The target is a bacterial YdhG-like domain-containing protein.

Target sequence: MELTSDSKVDEVFKSYPKEVKQQMLHLRKLVLKTASEIEDLEILEETLKWGEPSYVTKHGSTLRMDWKQKNPEQYAMYFKCTSKLVETFKVVFKDKFNFEKSRAILFNLDEKIPETELKECITMALTYHKIKQLPLLGT

Starting nanobody, numbered sequentially along its chain: QLQLVESGGGLVQAGGSMRLSCAASRNVDLYRVGWHRQAPGKQRELVAKIFYDATIYADSVKGRFTISRDNTKNTVYLQMNSLKVEDTAVYYCAAQERILSPPYWGQGTQVTVSS

Predicted starting complex, target first:
Amino acid sequence: MELTSDSKVDEVFKSYPKEVKQQMLHLRKLVLKTASEIEDLEILEETLKWGEPSYVTKHGSTLRMDWKQKNPEQYAMYFKCTSKLVETFKVVFKDKFNFEKSRAILFNLDEKIPETELKECITMALTYHKIKQLPLLGT
Amino acid sequence: QLQLVESGGGLVQAGGSMRLSCAASRNVDLYRVGWHRQAPGKQRELVAKIFYDATIYADSVKGRFTISRDNTKNTVYLQMNSLKVEDTAVYYCAAQERILSPPYWGQGTQVTVSS
């Protein structure tokens, strides 16, 4: 897997408040690790969309993450709301995550992330167009 | 290498019930585990699949078959009720570790439903 990273992305992670910076860096690490484990994934693009760290693959749906000052005790991973992603995550993982409508997985600052389950969600996003025809996205 | 061993097949009268078992050689909690079947002269088809809290059933078996798992025994079950002659097939257990990876297959168990 080849990583193409916009240099401005590092500045965004650096700018997060101290209270959430490690959590955001942890999400970044999980995306990069997960992408490296996907056999047929050649290129991961790490960029900014609307100022948010964003992850793009040839056959995926764009995955984003951010922390908002408006909700300072939460951070989130975002998925395209018109995809089947979050609706599938709700069925498969139920109470393992807190969701916002059809667009996000929400995390509290002090919460331990279910990493195995989140890596499944990341994989589904980064391979979305290969699996979107399968029942429950191939689960 | 993951090994899957099916059991519980045999002969049953139409309207009867049968439970298939798929014993895994190691923990499969994080695998997508399912049952497929192949009737003579037909292609292998998905019957039921389980992953975390999600279950999927073929339309032809909905309401009659139930997939379940016992994580303490590394075993996945297929409870088959209201069996029909059309359910006659070899039933295969399959387990897939990652999305889009090739599954591991068991050897199959014969289910024969007589009228």

Every structure here is generated by a model, and every effect on binding is predicted from those structures rather than measured.

Carrying Y52S, the binder is predicted to bind far worse than the starting design, which serves as the reference. Binder Y52, in CDR2, lies against target V92, F93, K96 and E117 and hydrogen bonds to E117. Serine keeps a hydroxyl but has neither the ring's surface nor its reach, which probably explains why the model cannot place this variant reliably. Tyrosine stays.

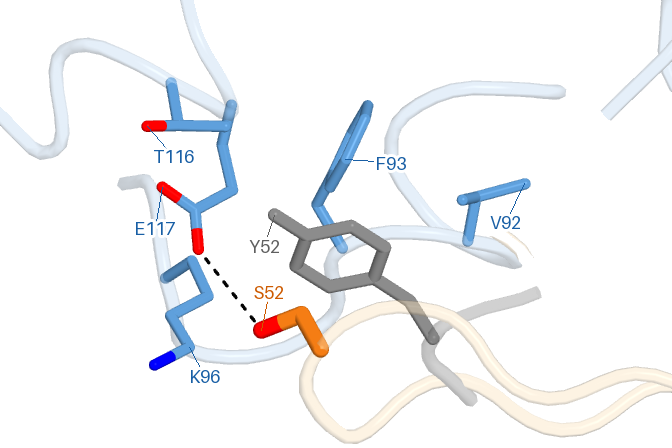
Y52S is shown with the old side chain in gray, the new one in orange, and target V92, F93, K96, T116 and E117 in blue. These views use one predicted model apiece and draw its polar contacts as dashes; the discussion ignores those that don't recur across predictions.

By the model's reckoning, the R32K variant is a far weaker binder than the reference. In CDR1, R32 forms a salt bridge with target E120, hydrogen bonds to the backbone of G138 and rests against T139. Lysine keeps the bridge and the T139 contact but loses the hydrogen bond, suggesting that arginine's branched head offers more than charge. Elsewhere, binder F51 gains contact with target F93, and binder R98 pairs with target E37 while nearing the like charge of K119. Arginine is retained.

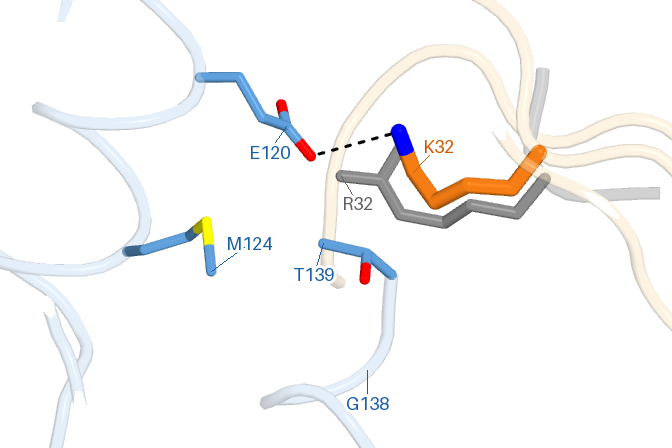
R32K is shown beside target E120, M124, G138 and T139.

If I99E is introduced, the predicted verdict for binding is severe impairment. Binder I99, in CDR3, sits against target I131 and G138, whereas the glutamate variant finds no dependable docking position. A likely reason is the cost of drawing a carboxylate out of water into a largely nonpolar spot. The substitution is dropped.

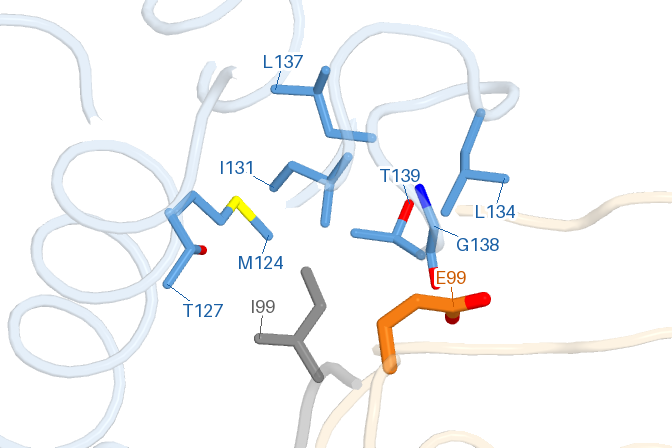
I99E appears among target residues including M124, T127, I131 and G138.

With I56A, the binder is expected to bind much less well than the reference. I56, in CDR2, meets P135 and L136 in a target loop. Alanine is probably too short to cover this hydrophobic patch, and the modelled complex becomes uncertain. Isoleucine stays.

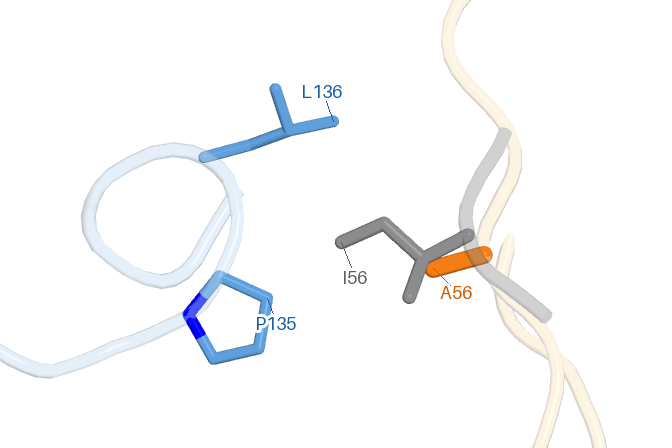
I56A is shown with target P135 and L136.

The model rates the L30T variant a stronger binder than the reference. This CDR1 position touches target T116 both before and after the substitution, so the contacts do not explain the gain. A smaller, more polar side chain may simply suit a threonine neighbor better. L30T is carried forward, and this design becomes the reference.

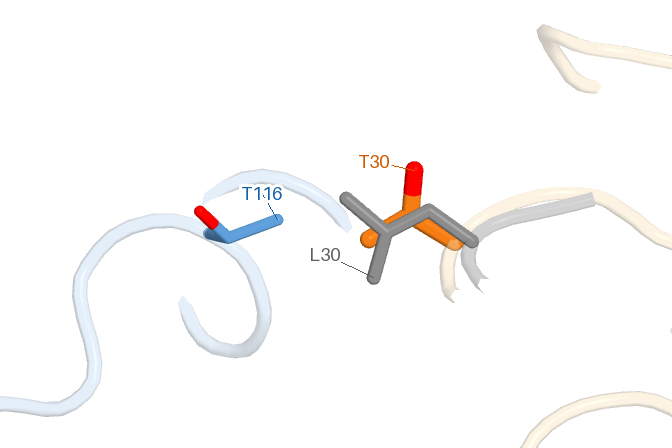
L30T is shown next to target T116.

If Y52V is made, the forecast is a large loss of binding. Valine reaches target T116 and E117 but gives up tyrosine's hydrogen bond and its contacts with V92, F93 and K96. The binder also shifts: its R32 loses the bond to target G138, its F51 trades target V92 and T139 for F93 and T116, and its D53 gains a salt bridge to target K96. The new contacts apparently cannot make up for the old, and the reference stands.

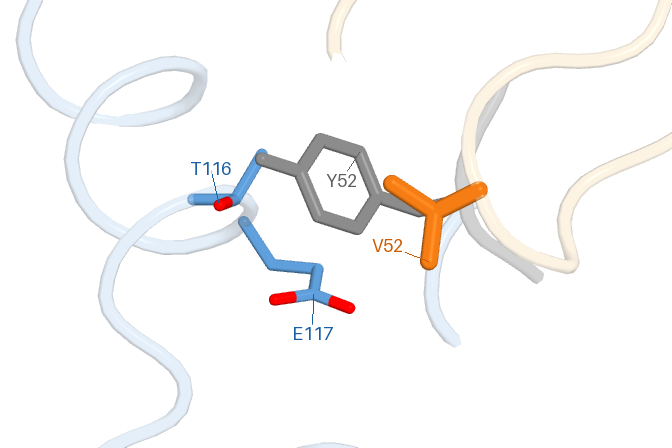
Y52V is shown with target T116 and E117, the old binder laid onto the new pose.

Carrying F51R, the binder is predicted to bind far worse than the reference. The ring of F51, in CDR2, lies against target V92, E120 and T139. Although arginine could in principle pair with E120, the model settles on no trustworthy arrangement. The site seems to prefer a flat, nonpolar surface, perhaps because binder R32 already supplies that glutamate's partner. Phenylalanine is kept.

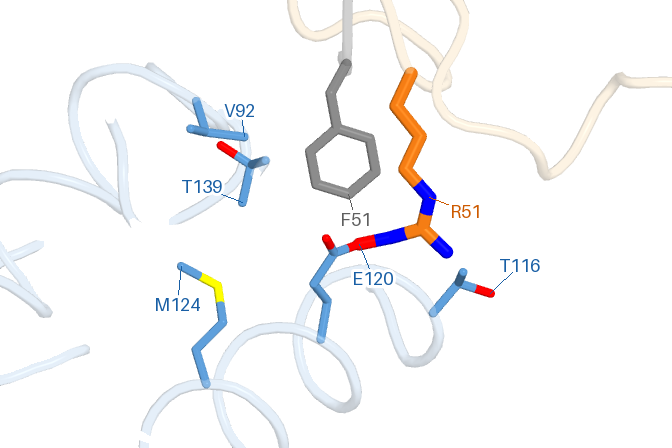
F51R appears with target V92, T116, E120, M124 and T139.

By the model's estimate, the R98T variant is a much weaker binder than the reference. In the current reference, R98 of CDR3 forms a salt bridge with target E37. Threonine is short and neutral, so it cannot reproduce that pairing, and the variant cannot be placed with any certainty. Losing the bridge plausibly contributes, and the substitution is set aside.

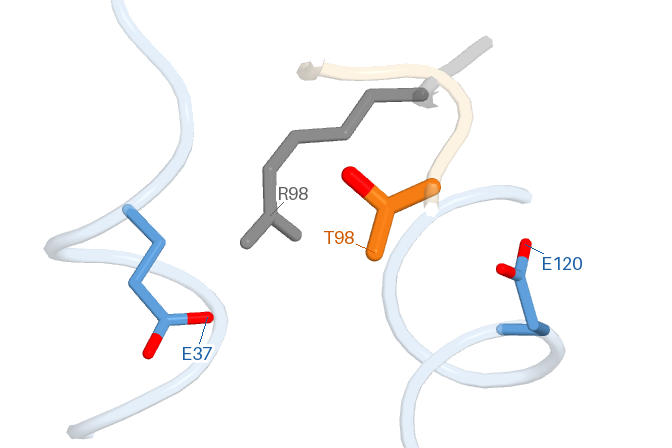
R98T is shown with target E37 and E120.

If Y52I is introduced, the computed verdict is again a steep decline. Isoleucine only grazes target T116 and E117, where tyrosine spreads across a broad patch. Other binder contacts also go: T30 with target T116, I56 with target P135, and the backbone hydrogen bond from D53 to target V92. Tyrosine may therefore help seat its neighbors as well, and it stays.

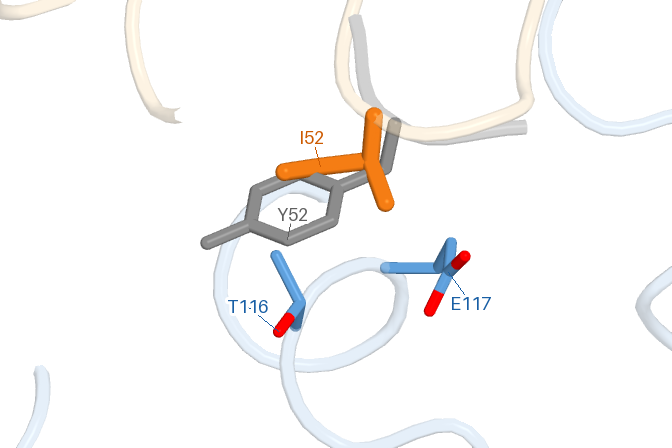
Y52I is shown near target T116 and E117, with the old binder superimposed on the new pose.

Carrying P102S, the binder is expected to bind much like the reference. Neither proline nor serine makes lasting contact with the target from this CDR3 position, which fits the neutral result. The substitution is not carried forward.

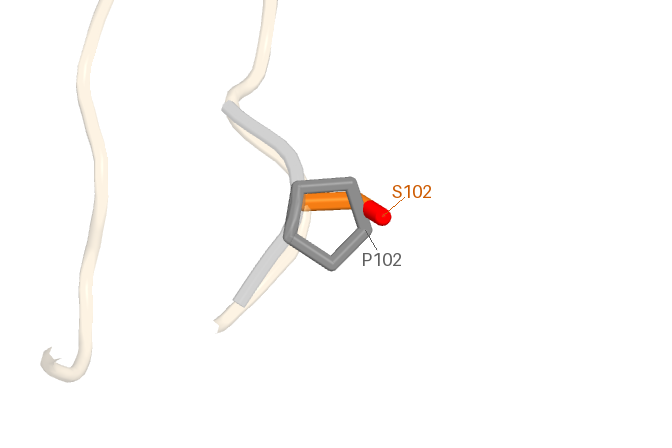
P102S is shown with no target residue close enough to draw.

By the model's reckoning, the R32E variant is a far weaker binder than the reference. It reverses the charge that pairs with target E120 and removes the hydrogen bond donor for the G138 backbone, and no reliable complex emerges. Repulsion is a likely factor, although the lysine round suggests that positive charge alone is not enough here. Arginine stays.

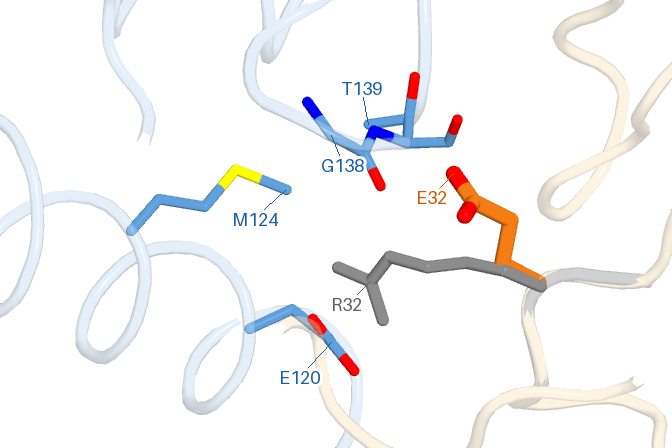
R32E is shown with target E120, M124, G138 and T139, the variant laid onto the earlier design's pose.

If R98H is made, the prediction is impaired binding. Histidine, shorter than arginine and mostly uncharged, loses the salt bridge to target E37 and finds no persistent contact in its place. Both substitutions at this position thus point to a useful bridge, though the contacts do not say why histidine costs less than threonine. The reference is unchanged.

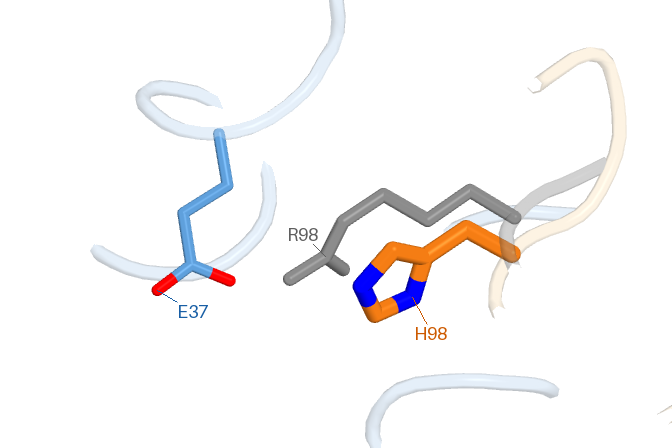
R98H is shown beside target E37.

With E97V, the binder is predicted to bind about as well as the reference. Either side chain at this CDR3 position merely brushes target E120, so removing the negative charge probably relieves little repulsion. Binder I56 picks up a contact with target T139 without evident benefit, and glutamate is retained.

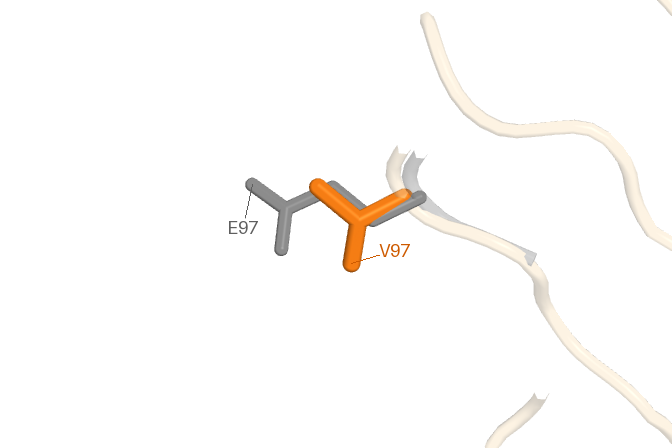
E97V is shown without target residues, none being near enough to draw.

The model judges the Y52L variant a much weaker binder than the reference. Leucine contacts target T116 and E117 but lacks tyrosine's hydrogen bond and wider coverage. Binder F51 moves from target V92 to F93, and binder D53 loses both its backbone bond to V92 and its contact with target K94. Taken with the serine, valine and isoleucine rounds, this suggests that neither a small hydroxyl group nor aliphatic bulk can replace tyrosine, which stays.

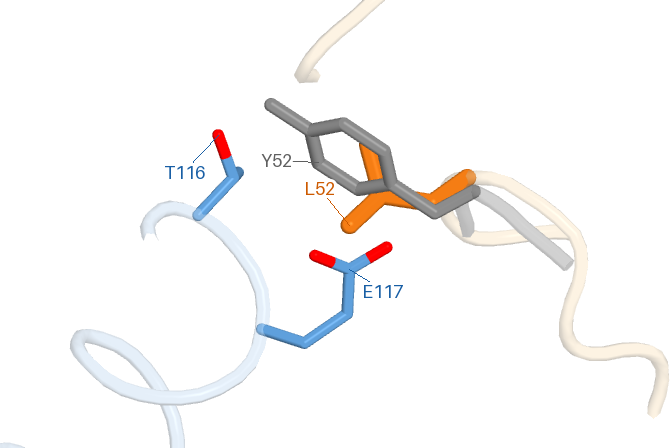
Y52L appears with target T116 and E117, the old binder overlaid on the new pose.

If I99L is introduced, the predicted verdict for binding is improvement. Leucine keeps the contacts with target I131 and G138 and adds T123 and M124 on a target helix, while binder I56 gains target T139. Leucine is the same size as isoleucine but branches farther from the backbone, which probably lets it fill this largely nonpolar site more fully. I99L joins L30T in the new reference.

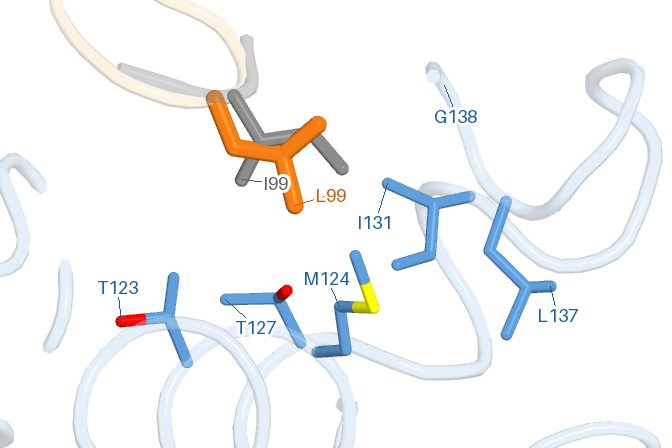
I99L is shown among target T123, M124, T127, I131, L137 and G138.

Carrying T55I, the binder is computed to bind like the reference. Although position 55 adjoins I56 in CDR2, neither side chain engages the target consistently. Binder R98 gains a hydrogen bond to the backbone of target E37, with no clear effect. The substitution is left out.

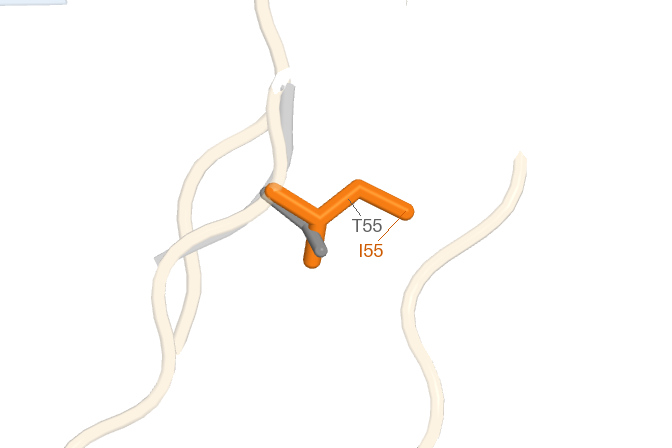
T55I is shown with no target residue within drawing range.

The best design overall combines L30T and I99L. It is predicted to bind far better than the starting nanobody, and its interface is modelled with confidence.

Final sequence: QLQLVESGGGLVQAGGSMRLSCAASRNVDTYRVGWHRQAPGKQRELVAKIFYDATIYADSVKGRFTISRDNTKNTVYLQMNSLKVEDTAVYYCAAQERLLSPPYWGQGTQVTVSS

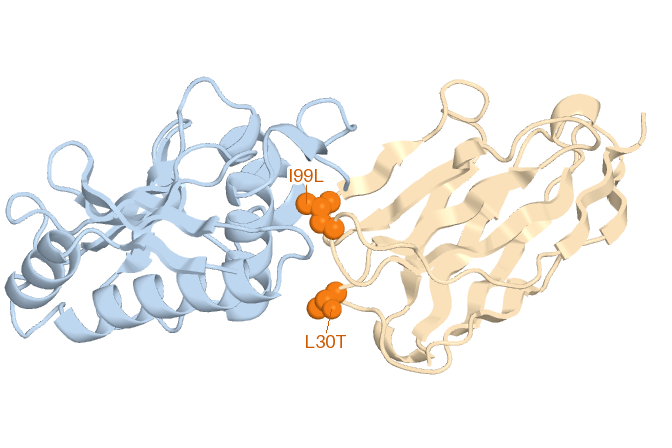
The whole final complex is shown with the target in pale blue, the binder in pale orange, and the side chains from L30T and I99L as orange spheres.

The predictions favor a binder with aromatic side chains in CDR2: F51 against target V92, E120 and T139, and Y52 across target V92, F93 and K96 with a hydrogen bond to E117. They also favor arginine at binder position 32, where it reaches both target E120 and the G138 backbone. Hydrophobic side chains of the right shape add to this, with I56 on target P135 and L136, and leucine at 99 reaching target T123, M124 and I131. Threonine is preferred to leucine at binder position 30. Arginine is preferred at 98, although its bridge to target E37 is not among the final design's steady contacts. Binder K49, D53, A54 and L100 also touch the target, but their preferences are untested.

The predictions argue against small or aliphatic residues at binder position 52, lysine or glutamate at 32, arginine at 51, alanine at 56, threonine or histidine at 98, and a negative charge at 99. The substitutions tried at 55, 97 and 102, which have little or no contact with the target, leave predicted binding about the same.